Scientist: A loop asparagine stands out on our target, a DUF3427 domain-containing protein: tyrosine, methionine and phenylalanine from the starting minibinder all gather around it.

The target reads: MKTLTVMYRPSRTYTSDSLIVNKLYSRRDLRELFAINDATINTGVFRPKGTNSVWLFVTEEKAADKIQYKDKLEGDILKWQGQLSGRTDKLIMSHATEHIELLVFYRHSKREYPSAAFRYLGRFEYESHQAGKPTSFLLVVNKE

The 81-residue binder starts as: DDEEIEEEAEALIDAIEYMLDEDEDEDDEDDFMYLFLVQIKQRMDEQFGRMSPSGRRELRRAYERLKAKYLKKKKKDKQQQ

Colleague: Every structure and binding outcome here is computed from modeled complexes, not measured. Each trial makes substitutions in the reference, the best binder so far, and is compared with it.

Scientist: Binder A11 rests against target R87, while Y18 hydrogen-bonds to target R27 and lies over N42, T43 and G44. What is the net effect of A11->G + Y18->F?

Colleague: A predicted loss in binding, with no reliable placement of the binder. Glycine may loosen the first helix, and phenylalanine lacks the hydrogen-bonding hydroxyl; either could be responsible.

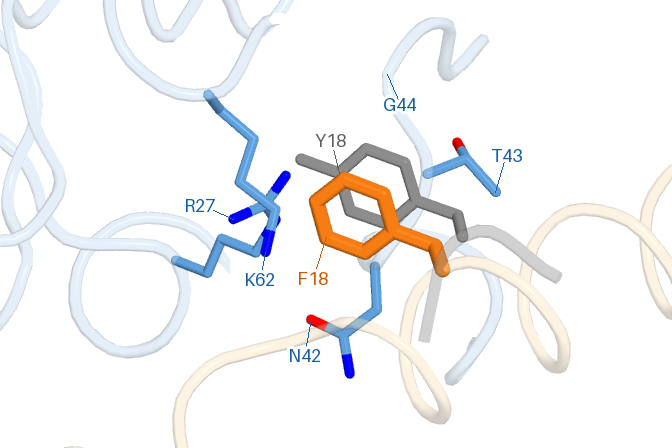
Y18->F near target R27, N42, T43, G44 and K62, with the old side chain gray, the new one orange and target residues blue. In every panel, a dashed line is a polar contact in that particular model; the text follows the consensus of the predictions, so the two can differ.

Scientist: Binder M19 touches target N42, and E29, in the second helix, has no lasting partner. Does M19->K + E29->I weaken or strengthen binding?

Colleague: It weakens predicted binding, and the pose is uncertain. Lysine may be a poor replacement for methionine on a surface already rich in positive charge.

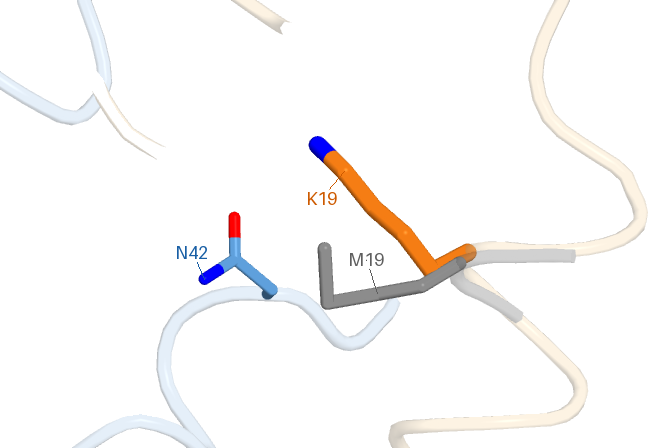
M19->K beside target N42.

Scientist: The binder's loop residue E26 grazes target S115 and A116; F32 sits against target R31, A39, I41 and N42. Does E26->R + F32->Y improve binding?

Colleague: No, the prediction is roughly neutral. R26 finds no stable partner. Y32 hydrogen-bonds to target R31 and N42 but leaves A39 and I41, perhaps an even trade.

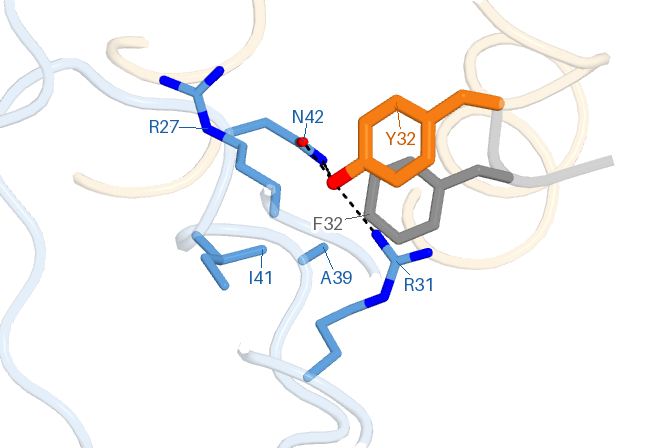
F32->Y among target R27, R31, A39, I41 and N42.

Scientist: Neither D21, in the binder's first helix, nor E29 holds the target steadily. Is D21->A + E29->T harmful or helpful?

Colleague: Neither, as modeled. Both new side chains remain unengaged, which may explain it. Elsewhere, binder E8 and L12 reach target K49 and T40, while Y18 loses its bond to target R27.

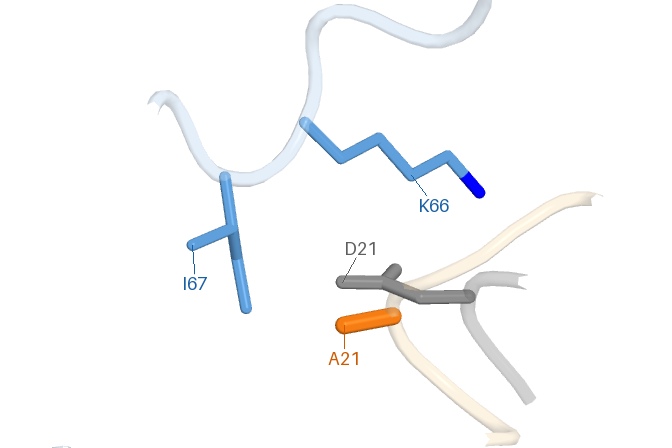
D21->A near target K66 and I67.

Scientist: In the binder's first helix, E10 brushes target R87 and L20 has no regular contact. Would E10->D + L20->F hurt the binder's grip?

Colleague: Yes, it is expected to weaken binding. No trustworthy pose emerges, so contacts cannot explain why.

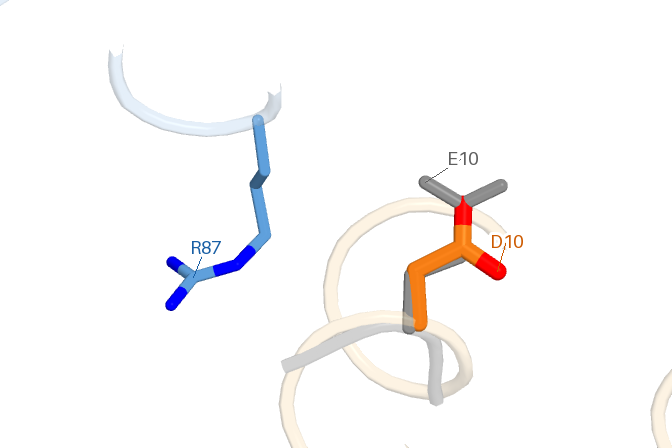
E10->D near target R87, with the variant overlaid on the earlier design's pose.

Scientist: Binder E10 and E26 only skim the target, at R87 and at S115 and A116. What is the net effect of E10->K + E26->R?

Colleague: No net effect is predicted. K10 still skims target R87, and R26 approaches the like charge of target R27. A new salt bridge from binder E8 to target K49 may offset that repulsion.

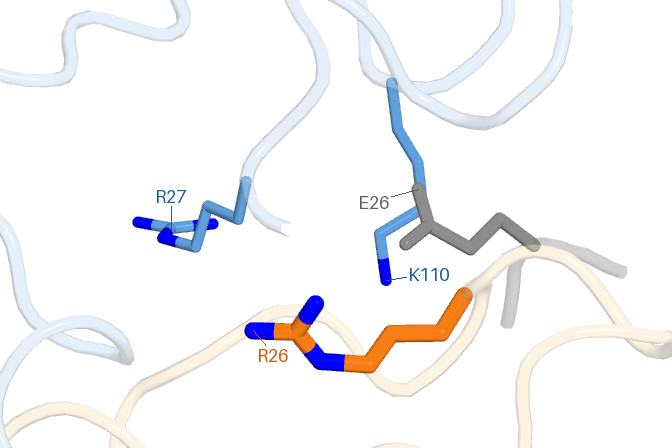
E26->R near target R27 and K110, with the old binder overlaid on the new pose.

Scientist: E29 and R43, in the binder's second helix, lack steady partners. Does E29->T + R43->G weaken or strengthen binding?

Colleague: Neither; computed binding is steady, plausibly because neither replacement engages the target. Binder E26 meets target K110, and Y18 loses its bond to target R27. The starting design remains the reference.

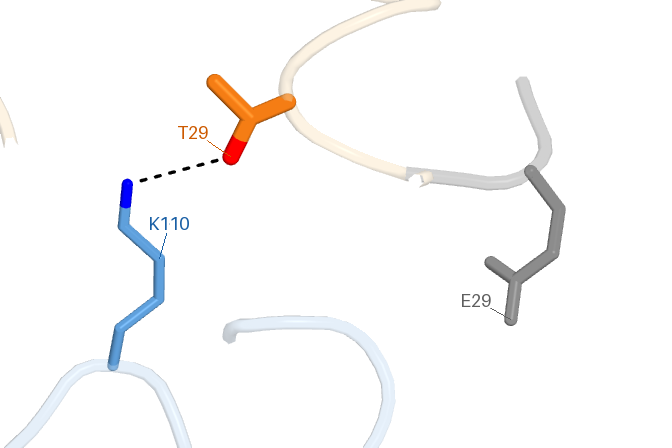
E29->T near target K110, with the old binder overlaid on the new pose.

Scientist: Binder D21 and second-helix L35 also make no consistent contact. Does D21->Y + L35->E improve binding?

Colleague: Yes, predicted binding improves, and this becomes the reference. Y21 lies against target I67, their backbones hydrogen-bonded, while E35 forms a salt bridge with target R31. Binder E22 gains target Y69, and D23 shifts its backbone hydrogen bond from target K110 to K66. Both aromatic packing and charge pairing could contribute.

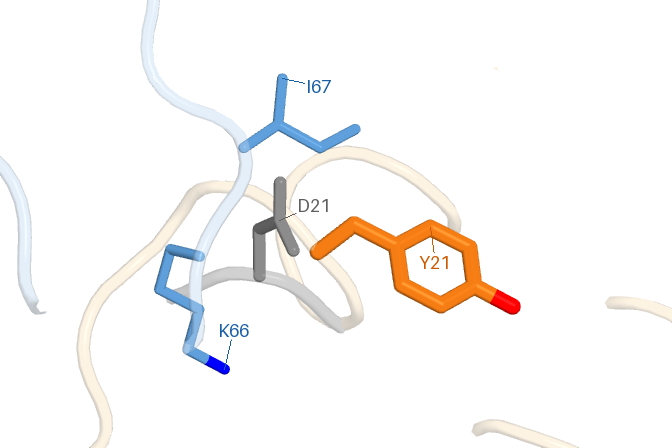
D21->Y beside target K66 and I67.

Scientist: Binder E35 now pairs with target R31, and Q39 touches target A39 and bonds to its backbone. Is E35->Q + Q39->E harmful or helpful?

Colleague: Roughly neutral in the prediction, so neither is kept. The salt bridge and hydrogen bond disappear, though E39 still touches target A39. A new bridge from binder D27 to target R111 may compensate.

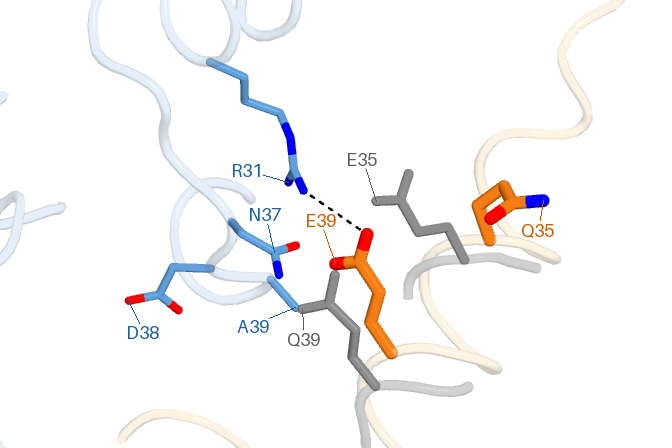
E35->Q + Q39->E near target R31, N37, D38 and A39.

Scientist: Binder E29 now just reaches target R28, and F32 leans on target N42. Would E29->Y + F32->S hurt the grip?

Colleague: Yes, modeled binding weakens. Y29 has no settled contact, and S32 only grazes target R31. Serine is probably too small to replace the ring's packing, though its effect is not isolated.

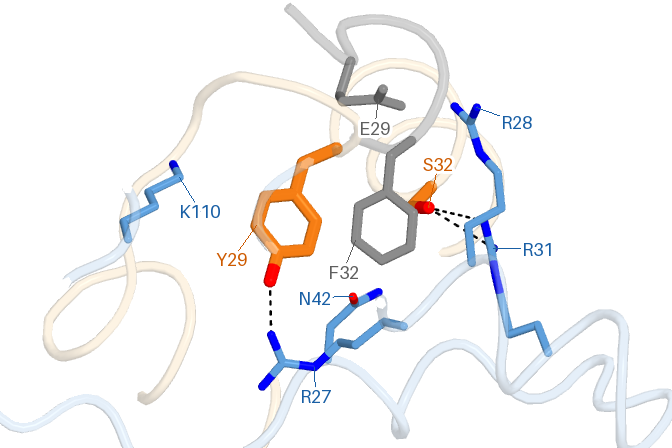
E29->Y + F32->S near target R27, R28, R31, N42 and K110.

Scientist: Binder E26 forms a salt bridge with target K110, and second-helix F36 rests on target A39. What is the net effect of E26->D + F36->L?

Colleague: A predicted gain, and both carry forward. D26 and L36 keep those partners. Binder D31 gains a bridge to target R28, and Q39 bonds to target D38, which loses its bridge to binder R43. The smaller side chains may let the second helix settle differently.

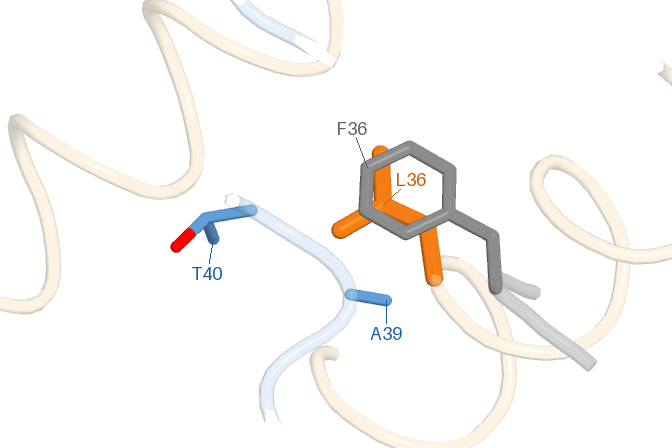
F36->L beside target A39 and T40.

Scientist: E22, ending the binder's first helix, pairs with target K62 and hydrogen-bonds to Y69; L36 touches target A39. Does E22->D + L36->I weaken or strengthen binding?

Colleague: It weakens in the model. Target Y69 and A39 stay engaged, but the K62 bridge goes, as do bridges from binder D25 and D26. Aspartate may be too short here, and isoleucine's branching may also shift the helix.

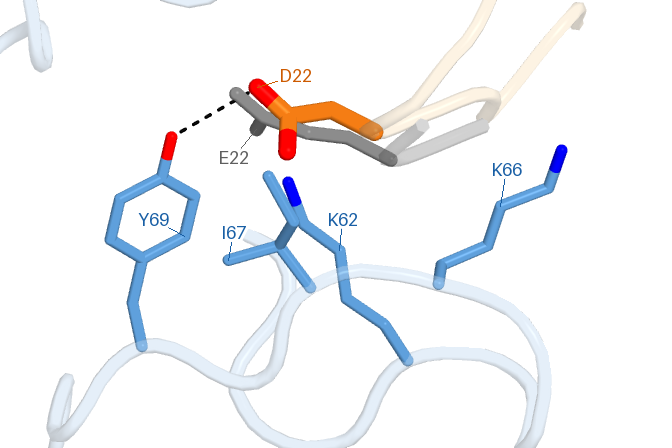
E22->D among target K62, K66, I67 and Y69.

Scientist: Binder Y18 bonds to target R27 and covers N42 and T43, while Y21 holds target I67. Does Y18->H + Y21->R improve binding?

Colleague: No, predicted binding worsens. H18 touches target T43 and bonds to the G44 backbone, but R21 merely brushes target L84. Binder E22 also loses target Y69. The tyrosines likely provide packing that these replacements cannot match.

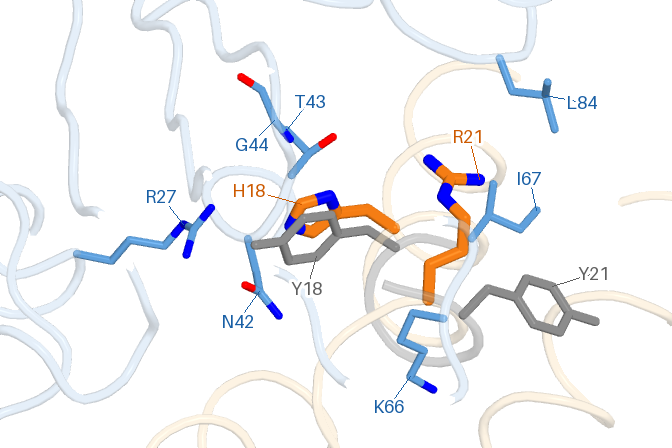
Y18->H + Y21->R near target R27, N42, T43, G44, I67 and L84.

Scientist: D25, in the binder's loop, pairs with target K66, and L36 sits on target A39. Would D25->E + L36->Y hurt the grip?

Colleague: Yes, weaker binding is expected. E25 gives up that bridge for faint contact with target K110 and R111, while Y36 keeps target A39. Binder D26 and D31 lose their bridges too, suggesting that the larger side chains disturb nearby charge pairing.

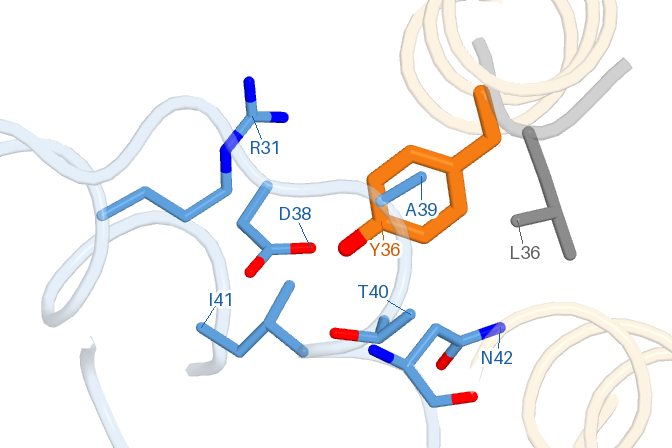
L36->Y near target R31, D38, A39, T40, I41 and N42.

Scientist: The binder's loop residue E24 touches target A63 and K110, with a backbone hydrogen bond to K110 and a bridge to R111. Binder E29 hardly reaches target K110. Is E24->D + E29->T harmful or helpful?

Colleague: Helpful, with a large predicted gain, making this the reference. D24 bonds to the target's A63 backbone, and T29 hydrogen-bonds to target K110. Binder D24, D26 and D28 all press against that lysine, although D31 loses target R28. Enclosing the lysine may explain the gain. E29->T appears earlier in neutral pairs, so any benefit from it probably depends on the surrounding substitutions.

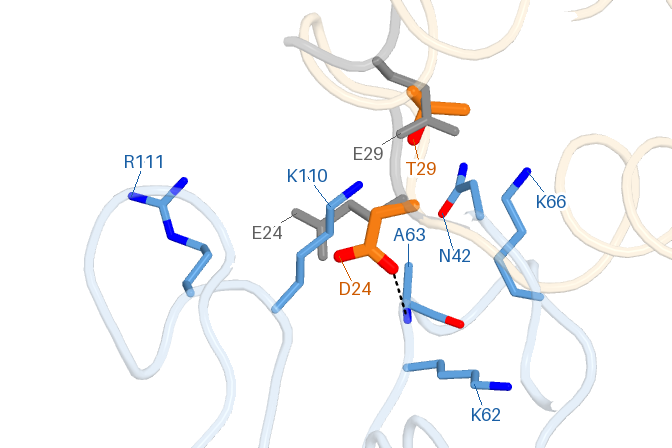
E24->D + E29->T near target N42, K62, A63, K66, K110 and R111.

Scientist: In the binder's loop, D23 hydrogen-bonds to target N42, makes a backbone bond with K66 and pairs with K110. Binder L36 touches target A39. What is the net effect of D23->G + L36->V?

Colleague: A large predicted loss. G23 keeps only the backbone bond, while V36 touches target A39 and T40. Binder E22 and D26 lose their salt bridges, so the aspartate may help organize its neighbors.

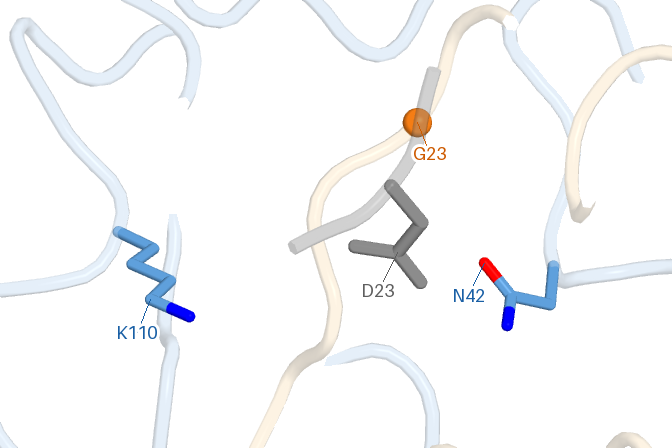
D23->G beside target N42 and K110.

Scientist: Binder D23 links target N42, K66 and K110, whereas second-helix I40 has no stable contact. Does D23->G + I40->T weaken or strengthen binding?

Colleague: It greatly weakens computed binding. T40 stays unengaged, G23 retains only target K66, and the same neighboring bridges vanish. That points toward the missing aspartate.

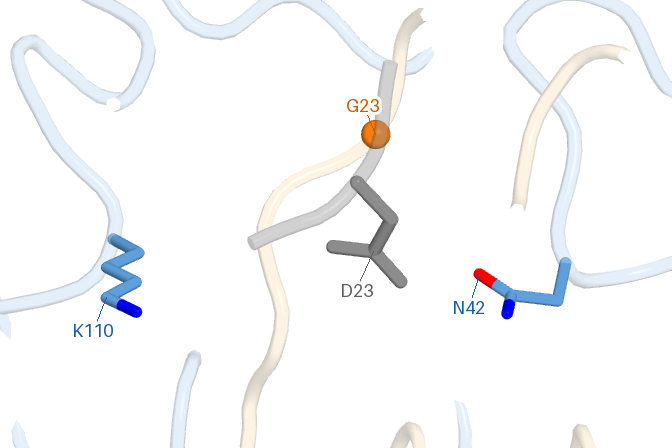
D23->G with target N42 and K110.

Scientist: L12, in the binder's first helix, rests on target T40, and D23 has those same partners. Does L12->H + D23->G improve binding?

Colleague: No, it is predicted to be far worse. H12 scarcely meets target T40, and G23 again loses target N42 and K110. D23->G never appears alone, but large losses with different companions make it the likely cause.

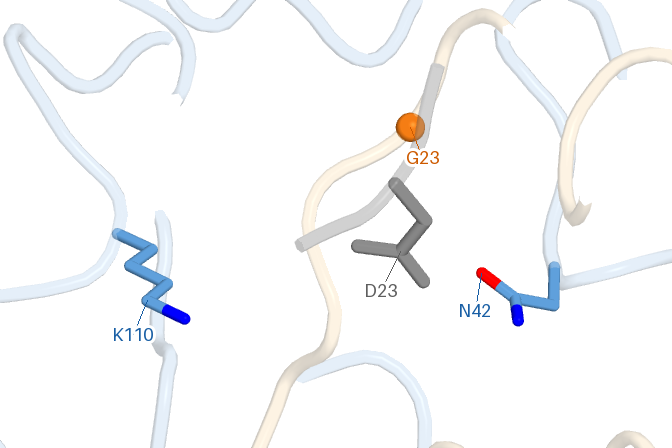
Target N42 and K110 around D23->G.

Scientist: Which design comes out best overall?

Colleague: The one carrying D21->Y + E24->D + E26->D + E29->T + L35->E + F36->L. Its predicted binding is far better than the starting design's, and its interface is modeled with confidence.

Its sequence is: DDEEIEEEAEALIDAIEYMLYEDDDDDDTDDFMYELLVQIKQRMDEQFGRMSPSGRRELRRAYERLKAKYLKKKKKDKQQQ

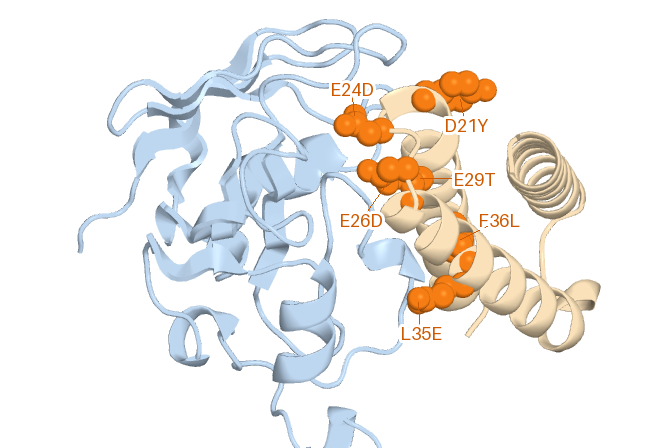
The final complex, with the target pale blue, the binder pale orange and side chains that differ from the start as orange spheres.

Scientist: What does this target want from a binder?

Colleague: The predictions favor an acidic loop flanked by helices that supply packing, although paired substitutions leave individual roles inferred. The strongest case is for binder D23, joining target N42 and K110. Short aspartates at binder positions 24 and 26, with T29, help surround that lysine, while D25 meets target K66. Binder position 22 seems to need glutamate's length to reach target K62.

For packing, they favor binder Y18, M19 and F32 around target N42, Y21 against target I67, and leucines at 12 and 36 on target T40 and A39. Tyrosine appears tolerated at binder position 32. Binder E35 suits target R28 and R31 but seems replaceable.

They disfavor glycine at binder position 23 above all. The models also argue against shrinking position 32 to serine, putting positive charge at 19 or 21, replacing Y18, or treating aspartate and glutamate as interchangeable in and beside the loop.